# Sizing up a minibinder for a Fusobacterium AAA family ATPase

Here is our target, an AAA family ATPase from Fusobacterium, or possibly one domain of it: MLINPYTPGAGMLPEYLAGRDKIIDEAKASIDSLILGYPRRPIIYYGLRGVGKTVLLTYLKNYADSKQVITFNFEIKEKDSFIKDLIAYTNQVIISLSKIEQIKYLFDSVKQSLMNLSLTYSVGEESISIEKKISMGTFEHNFVDLMVNLGKLAREAKRTIVIFLDEIQYAKQDELEGLITAQHKINQEKLPITIIGAGLPRVLVTMSESKTYAERMFLFQPIDSLKYEDVVKAIVNPGKAFNIKYTEEALEEIYNITGGYPFFIQLFCYLISEKYQDITLDIVKENKKVFLEELDKSFFKVRFNKCTKKEQEFMFAMSDCDRLPCTMANVANILGKPLKNISPVRGSLIRKNIIYPTRYGEIDFTVPQFKEFLQRIK

And here is the starting minibinder, 66 residues long: SLSKLSPLAQQAIKFLFAGGPSQFSKVRKAQKAFRKAMKAVDAGASPKEIKRLDRKAFKAYLKLYD

This is the structural model for those sequences.
Amino acid sequence: MLINPYTPGAGMLPEYLAGRDKIIDEAKASIDSLILGYPRRPIIYYGLRGVGKTVLLTYLKNYADSKQVITFNFEIKEKDSFIKDLIAYTNQVIISLSKIEQIKYLFDSVKQSLMNLSLTYSVGEESISIEKKISMGTFEHNFVDLMVNLGKLAREAKRTIVIFLDEIQYAKQDELEGLITAQHKINQEKLPITIIGAGLPRVLVTMSESKTYAERMFLFQPIDSLKYEDVVKAIVNPGKAFNIKYTEEALEEIYNITGGYPFFIQLFCYLISEKYQDITLDIVKENKKVFLEELDKSFFKVRFNKCTKKEQEFMFAMSDCDRLPCTMANVANILGKPLKNISPVRGSLIRKNIIYPTRYGEIDFTVPQFKEFLQRIK
Amino acid sequence: SLSKLSPLAQQAIKFLFAGGPSQFSKVRKAQKAFRKAMKAVDAGASPKEIKRLDRKAFKAYLKLYD
């Protein structure tokens, strides 16, 4: 069907995920250990945009499915709750296990927890009485109850549940608190249910602020850009089957241009391999402009255009700082404005997940090479 | 049919469709784009139309790395 070696399955092979072998092996071991009744800490991956978090989660879900694990996959969205997806998956679990009569009482417990959680989500409908609203409990309580009962159901059915969460940075405060509290209860009872999640780097701060014990309960693993040797594998291995050859100088220049970000590598190699089979340094340099134009359109401008004029001025000031991460004082000085006048703009950009706070009050972009993009469009 | 696809393309389809429809929107969009491309191949679409659909499928798949 497709002859380009950097198309799906040809480029960053899902089973291999160049440069992610150790991370994948650790996650597989965690899933295998959970199946055997020896749970490890739930895993939260964090990293900038373009590092392949969703590809990693999808790969691990396929692995868990191959081990007959019951898998849930949720994407947390800015304007929606993941509760609709949770309801759908819970109903599928009940249906799939409905033939096991010895655990029928657990089905009722799961259904009741699900109903209570569903009503909590529906709070605000005029038909729900004040007495009913009071009796429904909190989101955190009902979510924890559901997760514990699902874990008990799985244990009695001799099954395992893994919940894959993407875009955790969009979770609301009560959702984060519910996740942390549920995991604490799951750990106490050693239930065969766990979470493997992914998000932008601010997830570290927001989860710690929600519950101080979150840092002990979760294994937070960074997902970084690839090192040069792994970038070489990501470029060369897919091209071998299509007789595409790169000089060492070409590979080094692709690394310098892409910074080792898988999104950038896949895009660059896709574009160049449509035209050339013997990739030299000159070919890489000659095609840099076309690559940057496509990257600007598909990756940078989508995010820039979501920002207001004042937010864009703030981002340009960040790009003019001597280094990133930078301080609010650096930005204020460049803009010639007091800190209090720009603090609301910082808050808005954090809520939009364009920037994130590092430790000790510095800020950086969630989008790799965004500084260079901003300098190109000034 | 699908047996005319390269082994790598068949592997990509296996990866994307292994768990049925995904609740990850990026994965669902990639699944939809690949399904459309596969239907066009089966229907004997022109090389130009197949290339157009290939590029759309690539762009959708690339977002899994975003």

Let us walk around the site. The binder's third helix ended against the target's glycine-rich loop, Gly50 to Gly52, and laid hydrophobic side chains along the target helix bearing Phe263, Gln266, Leu267 and Tyr270. The binder's first helix met target Thr58 and Tyr59, while the following loop reached target strand residues Asn73, Phe74 and Asp166.

Every structure was predicted, and every change in binding was computed from those structures rather than measured. In each round, a script made mutations in the best design so far, which we will call the parent.

## 1. Q11Y and Y65I

With Q11Y and Y65I, the design was predicted to bind worse than the start. Binder Tyr65 had made backbone hydrogen bonds along the target's glycine-rich loop; isoleucine held that loop only at Gly52 and exchanged packing against target Val55 for Tyr16. Binder Tyr11 traded a hydrogen bond with target Glu15 for contact with Pro14. Either loss could have mattered.

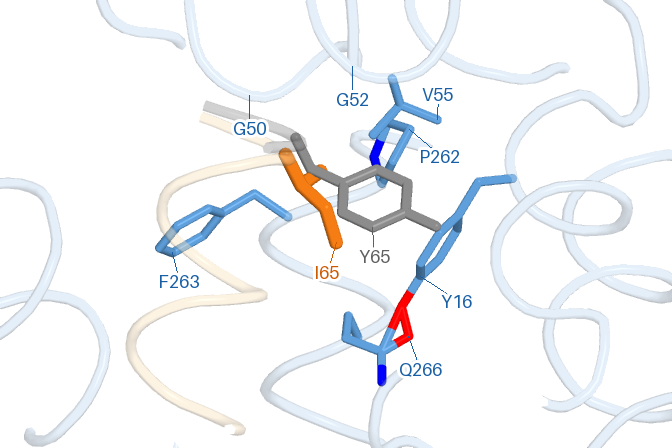
Y65I, with the old side chain gray, the new one orange and target residues, including Gly52, Val55 and Phe263, blue. In every panel, a dashed line is a polar contact in that particular model; the text counts only contacts that most of the models share.

## 2. A18H and F58M

A18H and F58M made the modelled interaction weaker. Binder Phe58 had rested against target Gln266 and Tyr270, but methionine retained only Tyr270, perhaps because a flexible chain covers less of that helix than a ring. Binder Ala18 had grazed target Asn62, and histidine found no lasting partner. The binder also moved, pulling its Phe15 off target Thr58 and Tyr59.

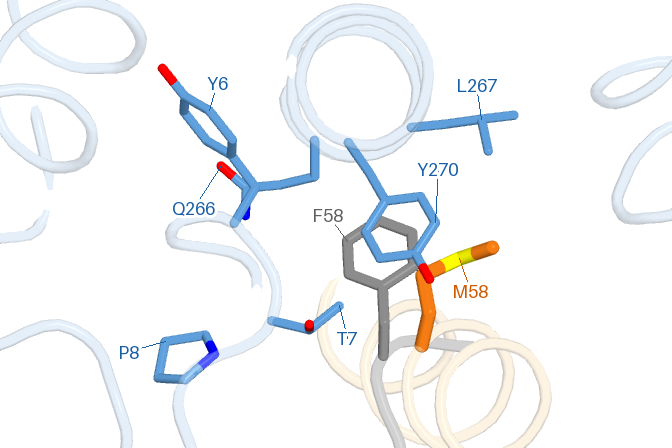
F58M beside target Gln266, Leu267 and Tyr270.

## 3. K26E and F58L

Next came K26E and F58L, predicted to destabilize the complex greatly. Reversing the charge of binder Lys26 removed its salt bridge to target Glu167 and put an acid near target Glu75, plausibly a repulsive arrangement. Binder Leu58 maintained none of the phenylalanine's packing, so two separate patches suffered together.

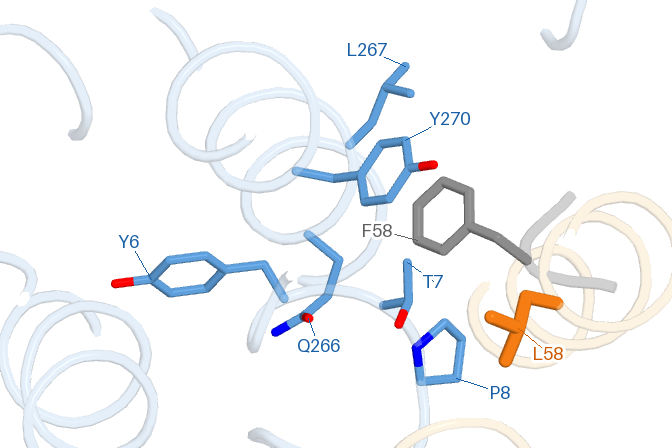
F58L with target Gln266, Leu267 and Tyr270.

## 4. F58Y, L64M and Y65F

The combination of F58Y, L64M and Y65F was predicted to bind far worse. In the parent, binder Phe58 had covered target Tyr270, binder Leu64 had lain against target Thr54 and Val55, and binder Tyr65 had held the target's glycine-rich loop. These look like conservative swaps, yet the variant could not be placed reliably, leaving no trustworthy contacts to explain the result.

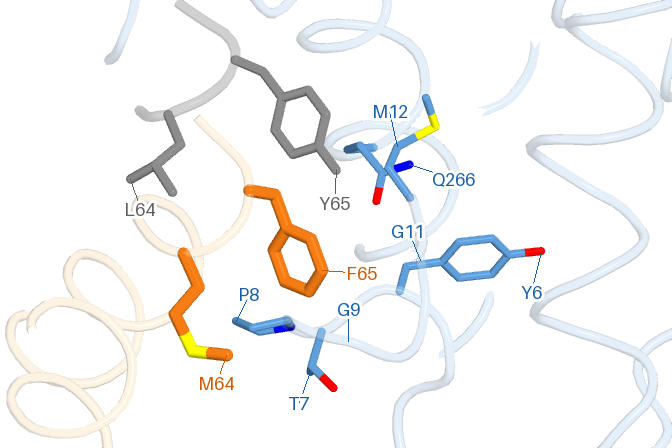
Y65F and L64M superimposed on the parent's pose, near target Tyr6, Met12 and Gln266.

## 5. K4H and D66S

After K4H and D66S, the modelled interface deteriorated. Binder position 4 had no consistent contact in either form. Binder Asp66, however, had formed a salt bridge with target Arg303 and touched Phe263 and Phe299; in a shifted pose, serine kept only Phe263. The missing charge seems the likelier cause.

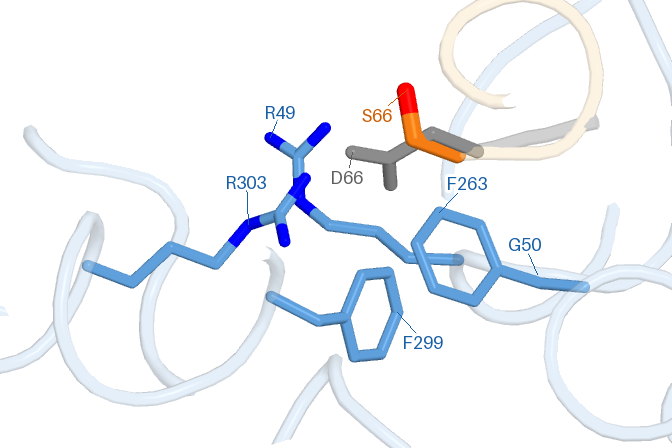
D66S among target Phe263, Phe299 and Arg303.

## 6. L62D, L64N and Y65L

L62D, L64N and Y65L were predicted to be strongly deleterious, and no dependable pose emerged. Binder Leu62 had nestled among target Phe263, Gln266 and Leu267, and binder Leu64 against target Val55. Burying aspartate or asparagine there would probably cost favorable interactions with water, although the simultaneous loss of binder Tyr65 prevents us from assigning blame.

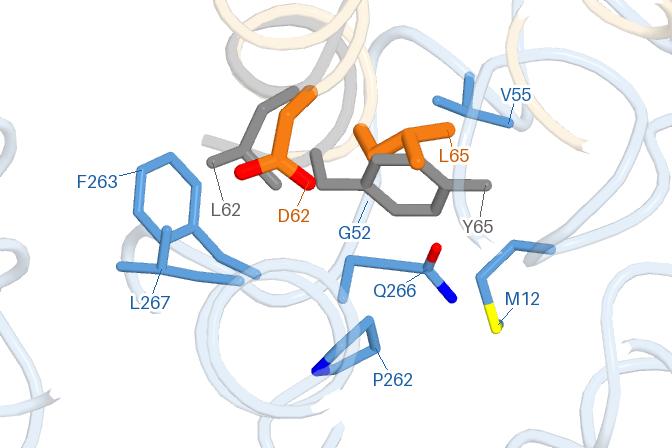
Y65L and L62D overlaid on the parent's pose, with target Val55, Phe263, Gln266 and Leu267.

## 7. A18P, F34Y and K51M

With A18P, F34Y and K51M, the modelled interaction became much weaker and the binder's placement uncertain. Binder Ala18 and Lys51 had only brushed target Asn62 and Glu274, respectively, and binder Phe34 had no regular partner on the target. Contacts do not explain this one; a disturbance of the binder's own fold is a possibility.

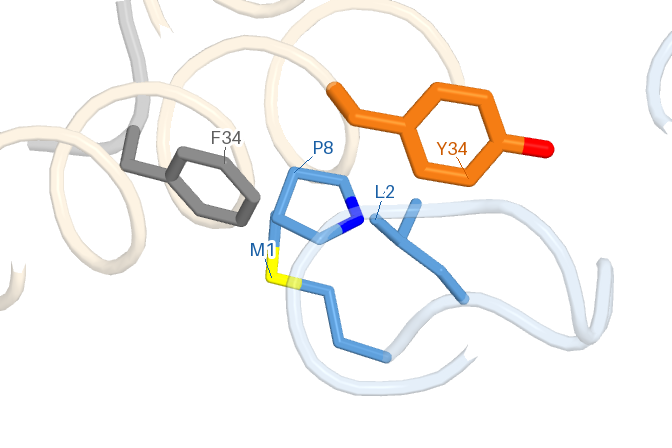
F34Y mapped onto the parent's pose, near target Met1, Leu2 and Pro8.

## 8. F58V and Y61S

Pairing F58V with Y61S was predicted to destabilize the complex severely, with no convincing pose. Valine is short and poorly suited to helices, so it probably could not replace binder Phe58 against target Gln266 and Tyr270. Binder Tyr61 had made no sustained target contact, but may have supported the fold. The starting design remained the parent.

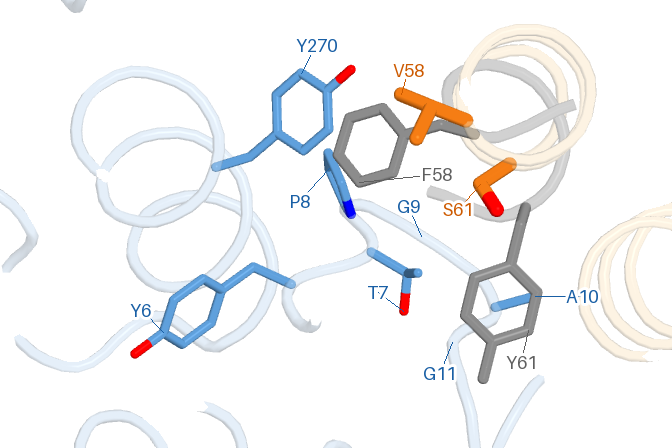
F58V and Y61S with target Tyr6 through Gly11 and Tyr270.

## 9. K14L and K59F

With K14L and K59F, the design was predicted to bind better, and it became the parent. Neither binder lysine had engaged the target consistently, nor did the new Leu14. Binder Phe59, though, settled against target Leu267 and Ser298, plausibly extending the third helix's hydrophobic face. The pose also changed: binder Ser22 gained a backbone hydrogen bond to target Lys61, while binder Phe15 left target Thr58 and Tyr59. We therefore cannot credit the new ring alone.

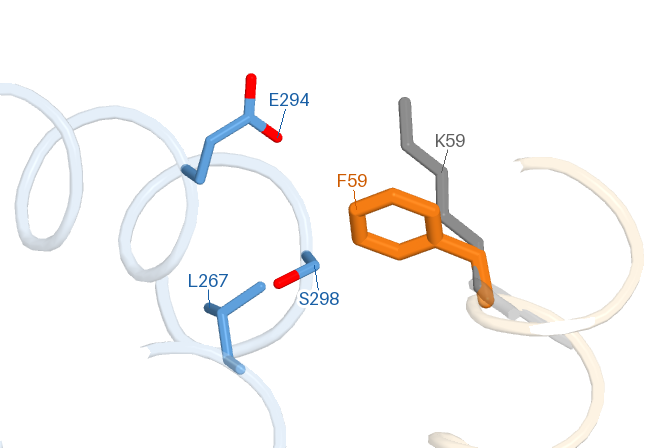
K59F beside target Leu267, Glu294 and Ser298.

## 10. L8F and D54A

L8F and D54A were predicted to be roughly neutral and were not kept. Binder Phe8 reached target Cys269, whereas leucine had lacked a stable contact. Binder Asp54 had hydrogen-bonded to target Asn4, Thr7 and Tyr270, while alanine merely skimmed Tyr270. As the binder repositioned, gains and losses may have cancelled.

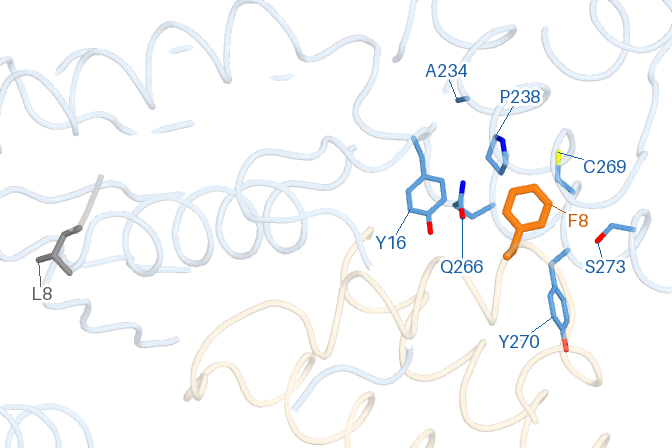
L8F, with the parent overlaid on the new pose, near target Pro238, Cys269 and Tyr270.

## 11. A9S and D54E

After A9S and D54E, the modelled interface improved, and both were carried forward. Neither new side chain held the target steadily, and binder Glu54 gave up the aspartate's hydrogen bonds, so local contacts offer no explanation. The binder shifted, however, bringing its Pro7 and Gln11 against target Phe242 and its Leu8 against target Tyr270. Closer seating of the first helix may account for the gain.

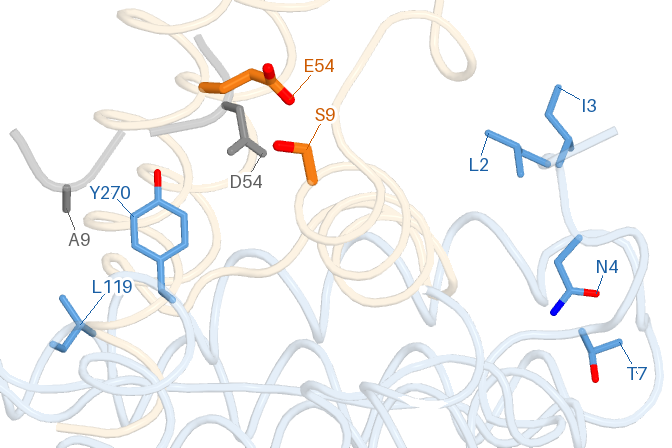
D54E and A9S with target Ile3, Asn4, Thr7 and Tyr270.

## 12. Q11L, S25P and E54D

Together, Q11L, S25P and E54D were predicted to stabilize the complex, giving a new parent. Binder Gln11 had touched target Pro14 and Phe242; leucine fitted among target Tyr6, Pro238 and Phe242, natural company for a nonpolar side chain. Binder Pro25 replaced serine's hydrogen bonds to target Glu75 with packing, and may have steadied the start of the second helix. The restored binder Asp54 again hydrogen-bonded to target Tyr270. Any of these could have contributed.

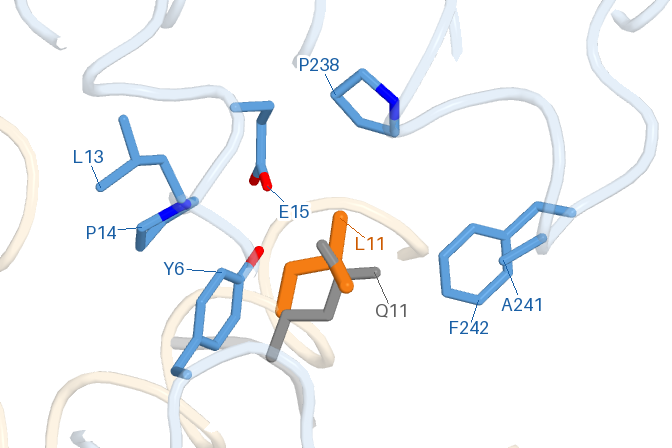
Q11L among target Tyr6, Pro14, Pro238 and Phe242.

## 13. S9T and Y65R

S9T and Y65R made the modelled interaction far weaker. Binder position 9 scarcely met target Tyr270 either way. Binder Arg65 preserved the backbone bonds to the target's glycine-rich loop and hydrogen-bonded to the backbone of target Tyr16, but lost tyrosine's packing against Tyr16 and Val55. A charge may be costly in this largely nonpolar pocket. Farther away, binder Ser22 lost hydrogen bonds to target Lys61, Asn73 and Tyr89.

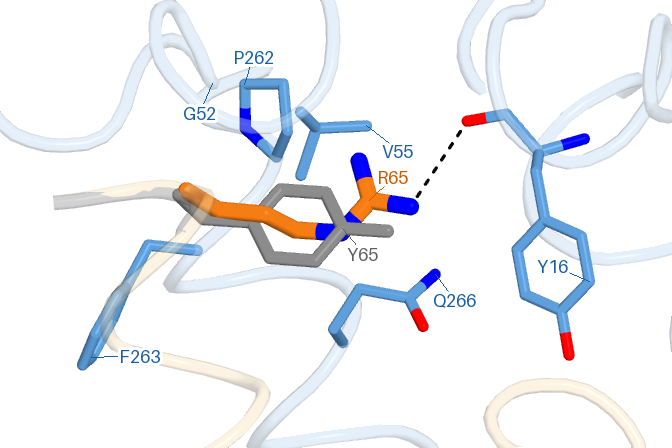
Y65R surrounded by target Tyr16, Gly52, Val55 and Phe263.

## 14. F15L and F24N

F15L with F24N left predicted binding about the same, so the parent stayed. Binder Leu15 kept much of the ring's packing, losing target Tyr6 but adding Val55 and a backbone hydrogen bond to Asn62. Binder Phe24 had occupied a pocket including target Leu57, Phe74 and Phe164; asparagine instead hydrogen-bonded to target Asp166 and, backbone to backbone, Asn73. Polar contacts may have compensated for the lost packing.

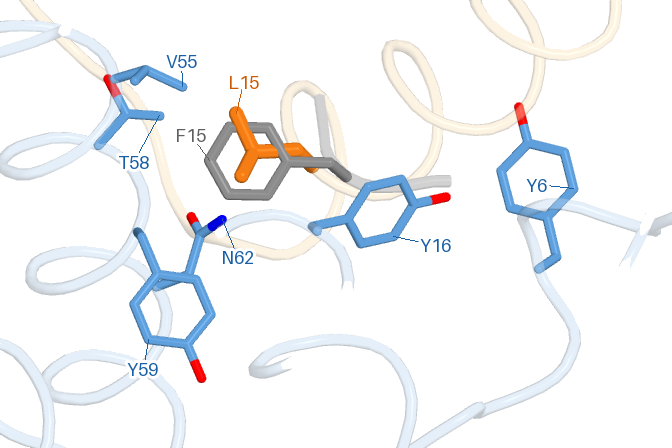
F15L near target Tyr16, Val55, Thr58 and Tyr59.

## 15. P25S and Y65F

With P25S and Y65F, the modelled interface deteriorated sharply. Binder Ser25 exchanged packing against target Glu75 for a backbone hydrogen bond. Binder Phe65 kept the loop bonds but lost target Gln266, and the pose shifted, separating binder Pro7 from target Phe242 and Ile244. Since earlier parents had carried Ser25, the missing tyrosine hydroxyl is a reasonable suspect, although its effect was not isolated.

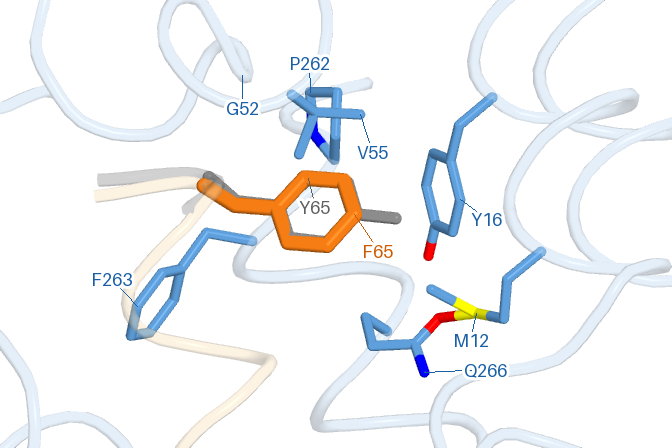
Y65F with target Tyr16, Val55, Pro262 and Gln266.

## 16. F15I, S22T and D54W

F15I, S22T and D54W were predicted to be deleterious. Binder Ile15 lost target Tyr6, Thr58 and Tyr59 while picking up Pro14 and Val55. Binder Trp54 gave up the hydrogen bond to target Tyr270 and hardly touched it. Binder Thr22 added hydrogen bonds to target Thr71, apparently too little to offset the losses.

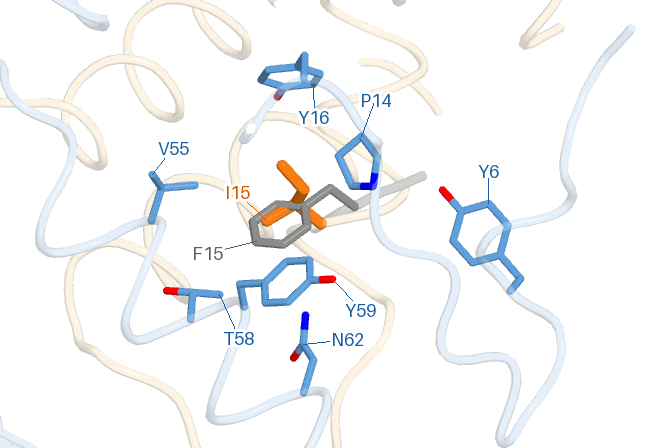
F15I among target Tyr6, Pro14, Tyr16, Thr58 and Tyr59.

## What this target wants from a binder

The best design came from round 12 and was predicted to bind far better than the start, with a confidently modelled interface. It carried A9S, Q11L, K14L, S25P and K59F, position 54 having returned to aspartate.

Here is its sequence: SLSKLSPLSQLAILFLFAGGPSQFPKVRKAQKAFRKAMKAVDAGASPKEIKRLDRKAFFAYLKLYD

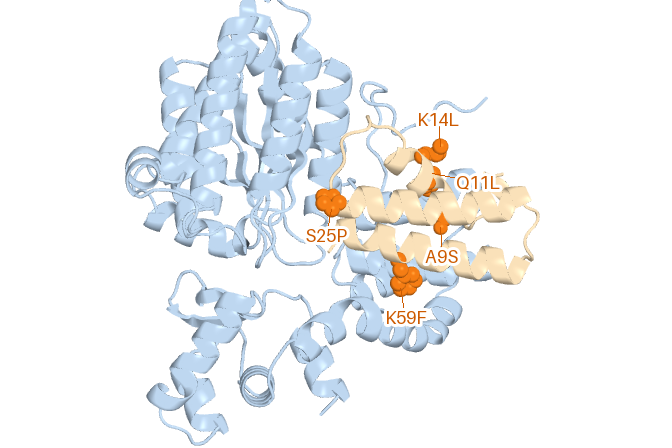
The final complex, with the target pale blue, the binder pale orange and side chains differing from the start as orange spheres.

So what should we take home? The predictions favor a hydrophobic face on the binder's third helix: Phe58, Phe59 and Leu62 along the target's Phe263 to Tyr270 stretch, and binder Leu64 against target Thr54 and Val55. They favor binder Tyr65 beside the target's glycine-rich loop. Every variant replacing binder Phe58 or Tyr65 was predicted to bind worse, even with another aromatic, though each carried other mutations too.

On the first helix, they favor nonpolar packing, with binder Leu11 among target Tyr6, Pro238 and Phe242, and binder Leu14 also reaching that Tyr6. They also favor complementary charges: binder Lys26 near target Asp166 and Glu167, and binder Asp66 near target Arg303.

Binder positions 15 and 24 tolerated leucine and asparagine together, and position 54 appeared flexible, with either acid present in an improved design. What the predictions discourage is removing those salt bridges, shrinking the third helix's aromatic anchors, or putting polar and charged side chains into its hydrophobic face.